Client: The target is the lipocalin-like domain-containing protein from Hoylesella: MKRNIRLSVCYFIIGCMFVSCDLETERAGRVEGMWHLEQVDSLQTNGVCDLSDRRLFWSFERRLMSLSDADWQHLEYLLRFNDTGDSLFLSDPYESNREKGDIAISDAAVLAPYGIHSLNDHFKIELLSGQKMLLSNTRWRLRFRKF

The starting minibinder is: DEEKEKLKEEMKKMIANIPNTDPADAHEEFRKILRIAVDFADDEEIKELLRQFKKEYLRLMLEQGGFKEDFRQ

Computed backbone of the complex, before any changes:
Amino acid sequence: MKRNIRLSVCYFIIGCMFVSCDLETERAGRVEGMWHLEQVDSLQTNGVCDLSDRRLFWSFERRLMSLSDADWQHLEYLLRFNDTGDSLFLSDPYESNREKGDIAISDAAVLAPYGIHSLNDHFKIELLSGQKMLLSNTRWRLRFRKF
Amino acid sequence: DEEKEKLKEEMKKMIANIPNTDPADAHEEFRKILRIAVDFADDEEIKELLRQFKKEYLRLMLEQGGFKEDFRQ
């Protein structure tokens, strides 16, 4: 019976550790969640595209990123991402197609409504808090609010 | 307000059933719920349910759906 008691204590301790590790899990996935894309600025032209009335979202879960449009004007896309702490790298975009399999994107123009202009794009993370994210590269600046 | 409570109940049921939902059906259900639920973004419970739904939906995409095939090639 000592083995069963020790196993029960082990599971209890492990369970407590998982609860205690919620902060570490959130830290490892700090971009995790849904982000409303509210604005895209062109740094070359100083143009400002106000998207606050649109429903465009970047969402992150584990190693997967998605682009969604709640108004159904643009397709859903899936991407890989890498958060290095100072930068966010996006790669391997696919059009989401559950019935026939996701379709690799070869023309970055389809991603432009979501503020992405390259099949391998990257951004400096200028600001990342629990409510706001600000991304920039040499051409674009993107402003998000956490949904 | 009765409409919000019905939406919350429906979202909870959908979230609980995602593991047993065909990926194409889960995709369509998420599209519909996203369109409706963003109009209630002032309700924190609806926002949390939508975040949970999106989280479970993306996990399904990683584990069982077509993106899993494309991603692992």

Consultant: All structures and binding effects here are computed predictions rather than measurements.

Client: What do V38A and D70T do? Binder V38 rests against target R55, F57 and A70, and binder D70 against target Y94.

Consultant: Binding is predicted to stay about level, so the parent sequence stands. A38 reaches only R55 and T70 makes no lasting contact, suggesting the lost packing is dispensable here.

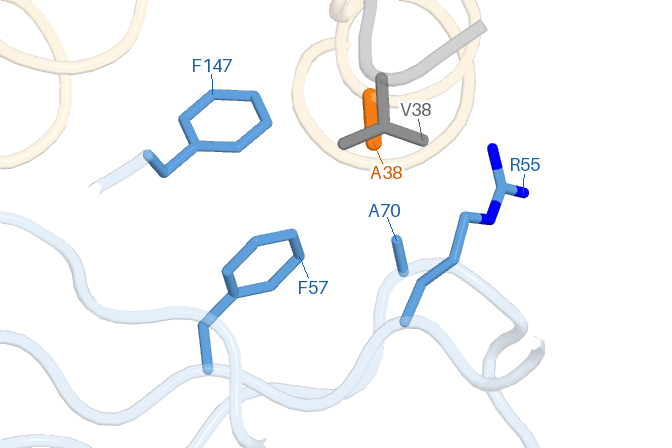
V38A near target R55, F57, A70 and F147, with the old side chain gray, the new one orange and target residues blue. These views use one predicted model apiece and draw its polar contacts as dashes; only those that persist from model to model count as bonds in the text.

Client: And K32L with R51Y? K32 lies against target W72, while R51 packs against target F147 and hydrogen-bonds to its backbone.

Consultant: This variant is expected to be a weaker binder and is dropped. L32 only grazes W72, and Y51 leaves F147 for target E32 and G33. Either loss could matter.

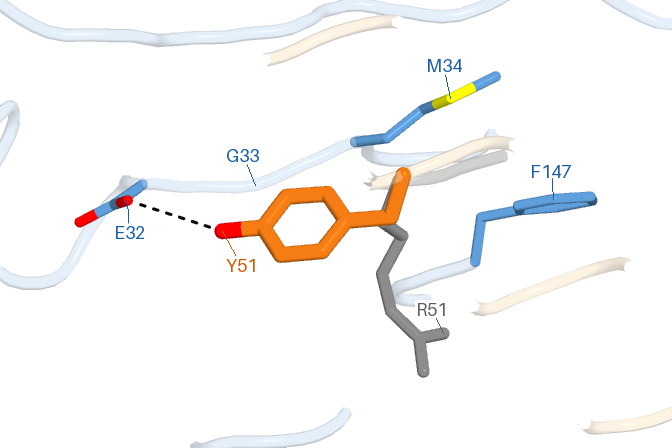
R51Y with target E32, G33, M34 and F147.

Client: What about R51H alone, at that same F147 contact?

Consultant: It is predicted to impair binding, so R51 stays. Histidine keeps the backbone hydrogen bond but leans on target M34. Both replacements lose packing against F147, which arginine's long, flexible chain may reach better.

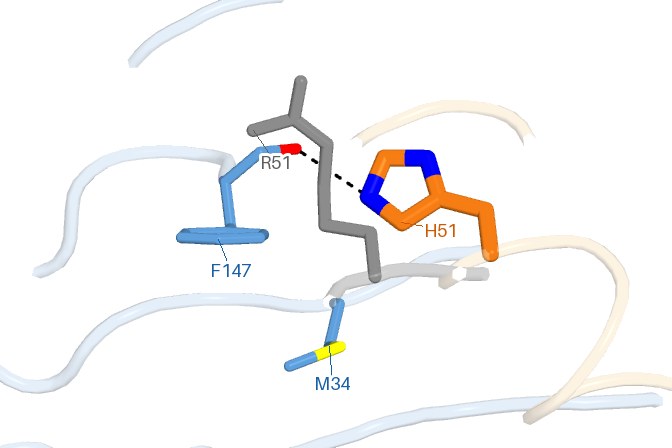
R51H with target M34 and F147.

Client: Suppose we combine P23Y and R31V? P23 brushes target R98; R31 has packing and a backbone hydrogen bond with target W72.

Consultant: The pair is predicted to diminish binding sharply and is discarded. Y23 hydrogen-bonds to target D102, but V31 loses contact. Short valine may be unable to cover the tryptophan, though either edit could be responsible.

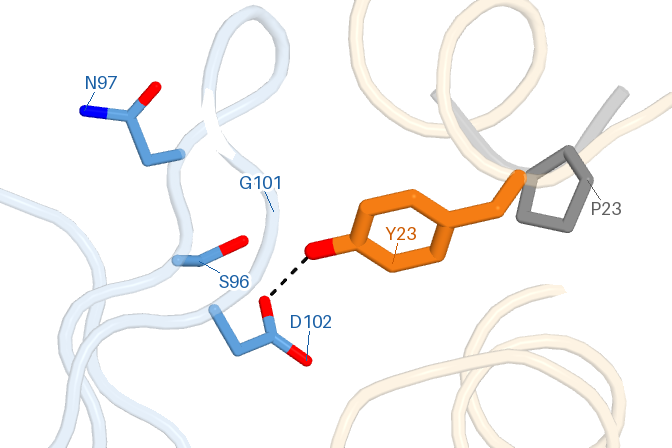
P23Y near target S96, N97, G101 and D102, with the old binder overlaid on the new pose.

Client: How does F67Y fare? F67 sits against target L64, L78, Y94 and D102.

Consultant: Predicted binding hardly moves, and the edit is not kept. Y67 hydrogen-bonds to the target backbone at L79, R80 and D92, but contacts lost elsewhere may cancel that gain.

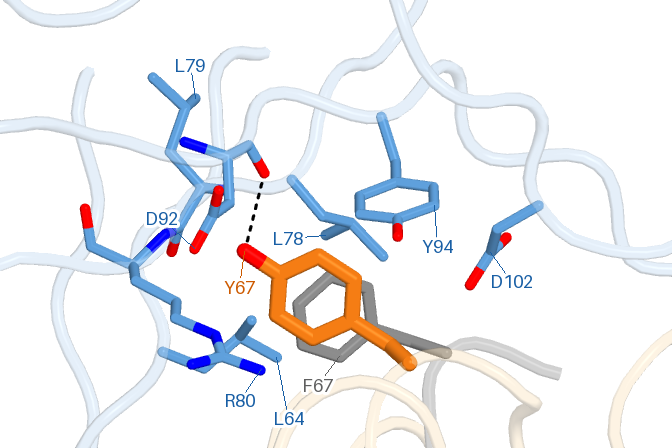
F67Y with target L64, L78, L79, R80, D92, Y94 and D102.

Client: What of F30R with L50F? F30 skims target S68, and L50 nestles against target M34 and F147.

Consultant: We would expect a weaker binder, so neither is adopted. R30 forms a salt bridge with target E76, but F50 loses F147, as does binder R51's hydrogen bond. The ring may fit poorly, although the edits are not separated.

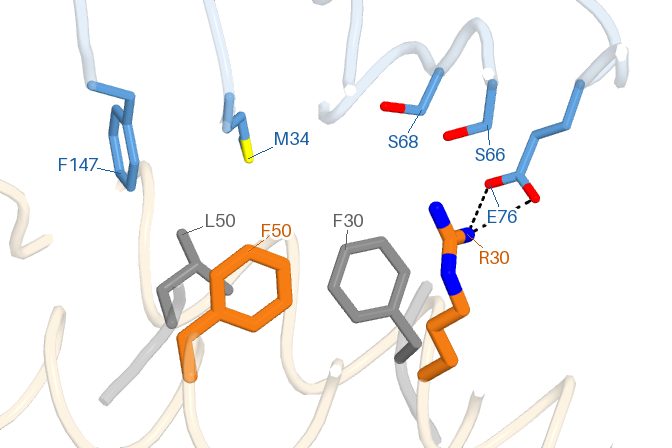
L50F and F30R with target M34, S66, S68, E76 and F147.

Client: And R59K? R59 salt-bridges to target E61 and lies against the like-charged target R62.

Consultant: Binding is predicted to be much the same, leaving the parent sequence in place. Lysine touches both residues without the salt bridge, which therefore seems nonessential.

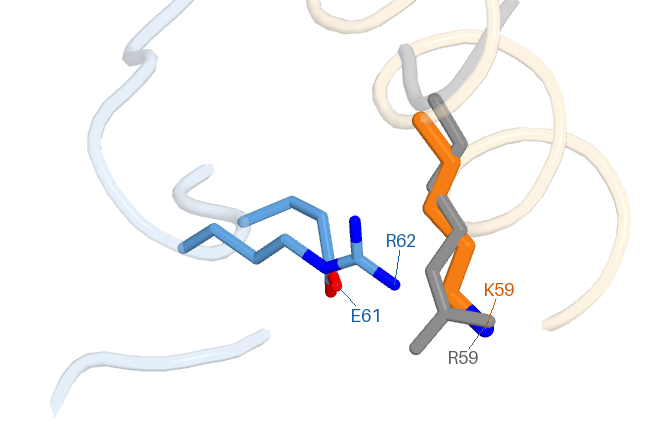
R59K with target E61 and R62.

Client: What about F67E with R72D? F67 has its patch around target L64 and Y94, and binder R72 just reaches target R63.

Consultant: Together they are predicted to improve binding, and this becomes the parent sequence. Neither new residue holds a target contact, while binder M61 shifts from target R98 to L78. The contacts do not explain the gain.

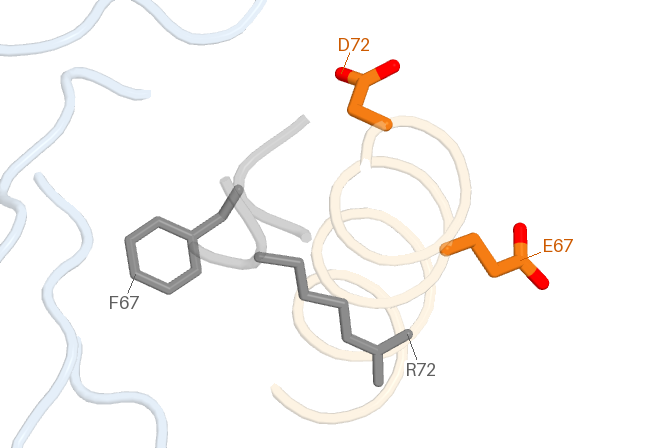
F67E and R72D, with the old binder overlaid on the new pose and no target residue close enough to draw.

Client: How about V38Q with E69S? V38 now touches target R55, F57, A70 and F147; E69 has no regular partner.

Consultant: The variant is expected to be a much weaker binder and is set aside. No reliable pose emerges. Since alanine was tolerated earlier, glutamine may be too long or polar for this largely nonpolar patch, but E69S could contribute.

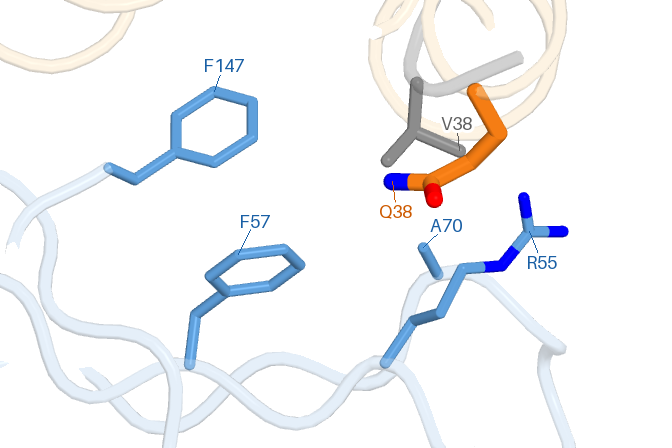
V38Q near target R55, F57, A70 and F147, with the variant overlaid on the earlier pose.

Client: And K32Q with R35E? Both old residues lie against target W72, and R35 hydrogen-bonds to target D71's backbone.

Consultant: They are predicted to impair binding severely, so both are left out. The W72 packing survives, but the hydrogen bond goes. Perhaps removing two positive charges beside an aromatic ring and an aspartate is costly.

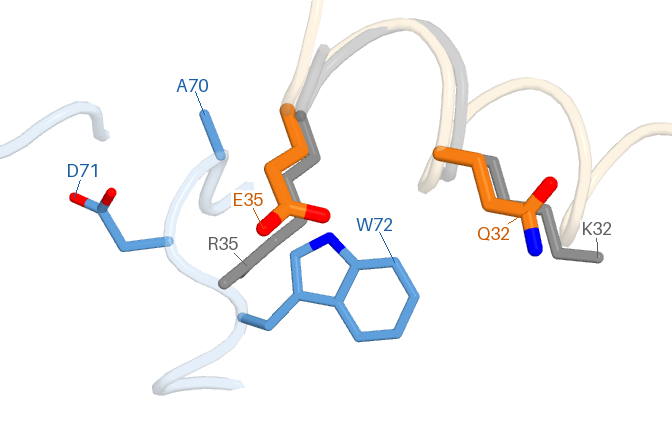
R35E and K32Q with target A70, D71 and W72.

Client: What does L50Y do? In this parent sequence, L50 rests on target F147.

Consultant: It is predicted to diminish binding greatly, and leucine stays. The complex cannot be placed with confidence. As phenylalanine also hinted, a ring may not fit here.

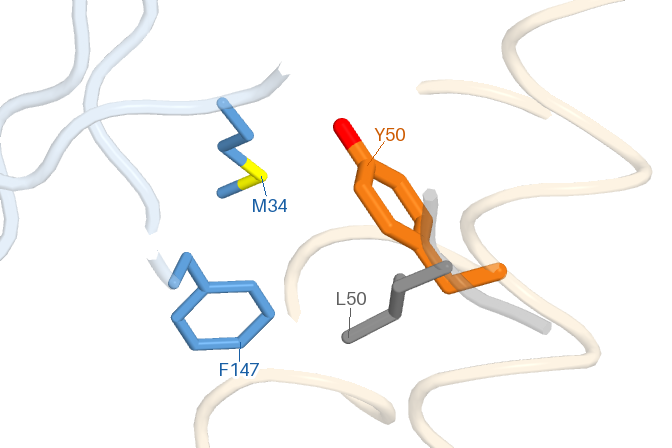
L50Y with target M34 and F147.

Client: What about G65Q, where glycine makes no consistent target contact?

Consultant: This edit is predicted to boost binding and joins the parent sequence. Q65 hydrogen-bonds to target R80 and lies against target Y94. It probably adds interface where glycine had no side chain, and may also steady the helix.

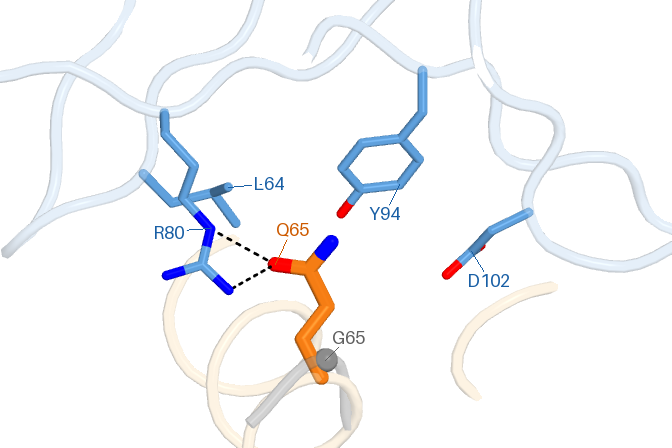
G65Q with target L64, R80, Y94 and D102.

Client: And K6R with D39A? K6 has no target partner, while D39 salt-bridges to target R55.

Consultant: A weaker binder is expected, so neither carries forward. R6 also makes no contact, and A39 scarcely reaches R55. The lost charge pair is a possible cause, though unproven.

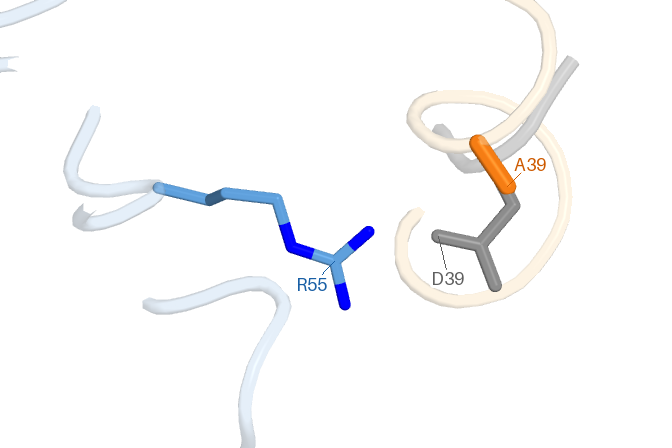
D39A with target R55.

Client: How do R59H and L62M fare? R59 salt-bridges to target E61, and L62 covers target R62, R63 and L64.

Consultant: The combination is predicted to impair binding and is dropped. H59 hydrogen-bonds to E61, while M62 trades R63 for E61. Lysine lost the salt bridge without apparent cost, so altered shape at either position seems the likelier reason.

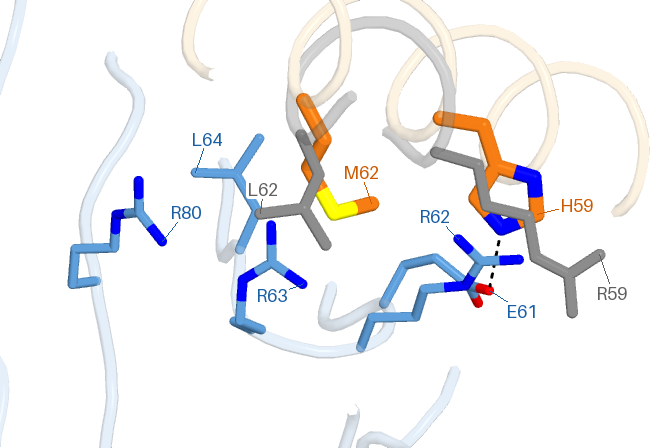
L62M and R59H with target E61, R62, R63, L64 and R80.

Client: What of H27E? H27 currently leans on target E76.

Consultant: Predicted binding is essentially unchanged, so the parent sequence holds. E27 hydrogen-bonds to target S96, a gain perhaps offset by repulsion from E76.

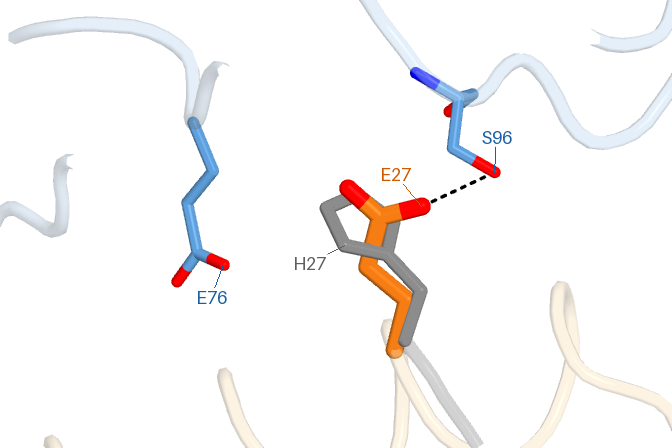
H27E with target E76 and S96.

Client: And D39P with K55S? D39 pairs with target R55; K55 salt-bridges to target E32 and touches target E61.

Consultant: Little change in binding is predicted, and neither is kept. S55 hydrogen-bonds to E61, and P39 only brushes R55. Both salt bridges go, which argues against blaming the earlier D39A result on charge alone.

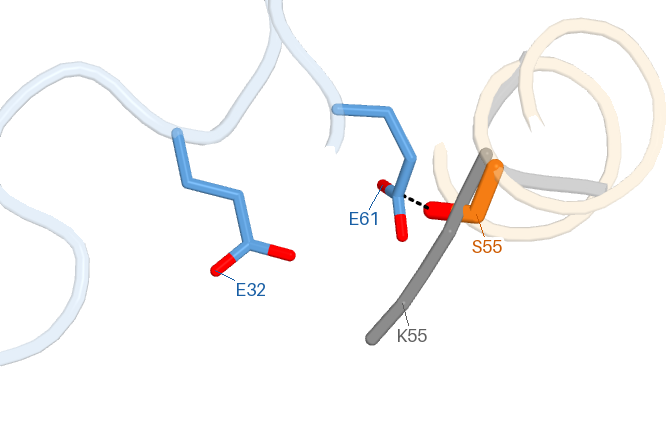
K55S with target E32 and E61.

Client: Suppose H27E, beside target E76, comes with K54R? K54 packs against target M34 and S59, hydrogen-bonds to S66 and S68, and salt-bridges to E76.

Consultant: That is predicted to diminish binding, so the parent sequence stands. E27 bonds to target S96 and R98's backbone, but R54 retains only its packing. H27E alone was neutral, implicating arginine, whose broad tip may fit this polar site poorly.

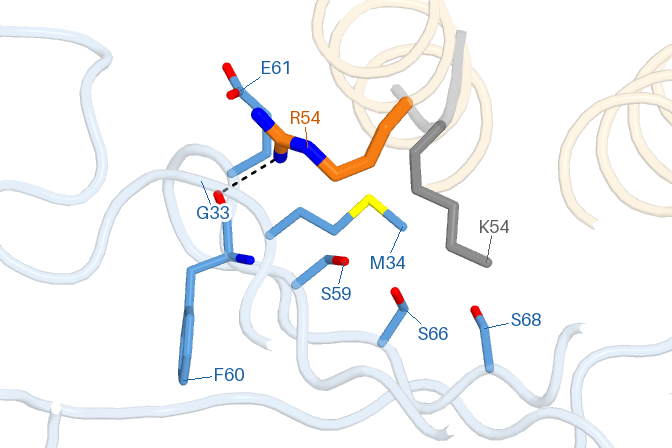
K54R with target M34, S59, S66, S68 and their neighbors.

Client: And H27E with F30H? H27 rests on target E76, while F30 skims target S68 and E76.

Consultant: This variant is expected to be a stronger binder and becomes the parent sequence. H30 hydrogen-bonds to E76, while E27 lies along target N97 and R98, bonding to S96 and R98's backbone. Given H27E's neutrality alone, H30 probably makes the difference, perhaps by satisfying E76 while E27 engages the loop.

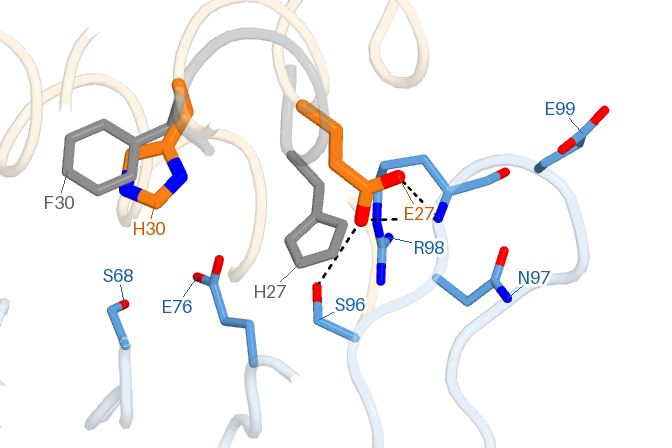
H27E and F30H with target S68, E76, S96, N97, R98 and E99.

Client: What about L50H? L50 now touches both target M34 and F147.

Consultant: It is predicted to impair binding heavily and is discarded. H50 loses F147, and binder R51 and K54 lose contacts too. Every ring tried here accompanies a predicted loss, suggesting the site suits leucine's branched, nonpolar shape.

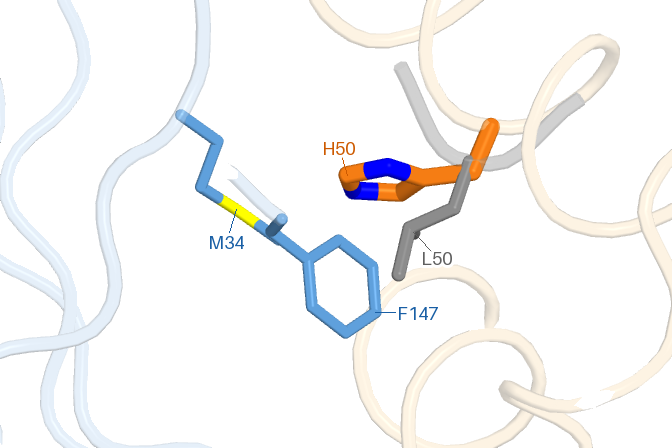
L50H with target M34 and F147.

Client: Which design comes out best overall?

Consultant: The one carrying H27E, F30H, G65Q, F67E and R72D is expected to be a far stronger binder than the start, with a confidently modelled interface: DEEKEKLKEEMKKMIANIPNTDPADAEEEHRKILRIAVDFADDEEIKELLRQFKKEYLRLMLEQQGEKEDFDQ

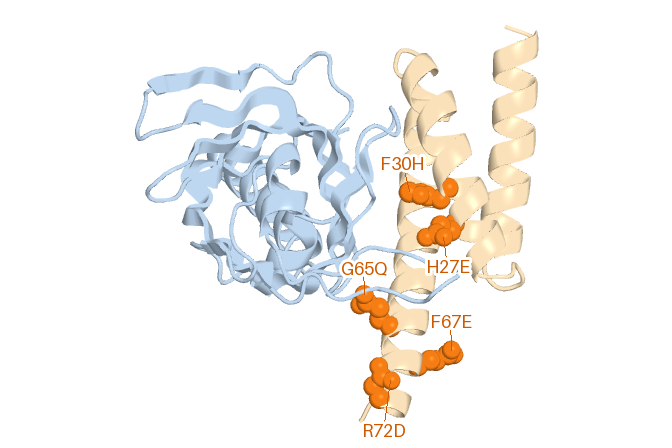
The final complex, with the target pale blue, the binder pale orange and side chains changed from the start as orange spheres.

Client: So what does this target want from a binder?

Consultant: Around target M34 and F147, the predictions favor binder L50 and R51, with a small nonpolar residue at 38 nearby. They favor lysine at 54 among the target's serines, and arginines at 31 and 35 against target W72. Hydrogen-bonding side chains suit the remaining sites: E27 at the target's S96–R98 loop, H30 at target E76 and Q65 at target R80. Binder L62 is best retained, and position 67 needs no aromatic ring.

They disfavor rings at 50 or 51 and arginine at 54. Paired edits also caution against valine at 31, glutamate at 35 and glutamine at 38. Extra contacts alone do not ensure better predicted binding, and the salt bridges from binder positions 39, 55 and 59 appear negotiable.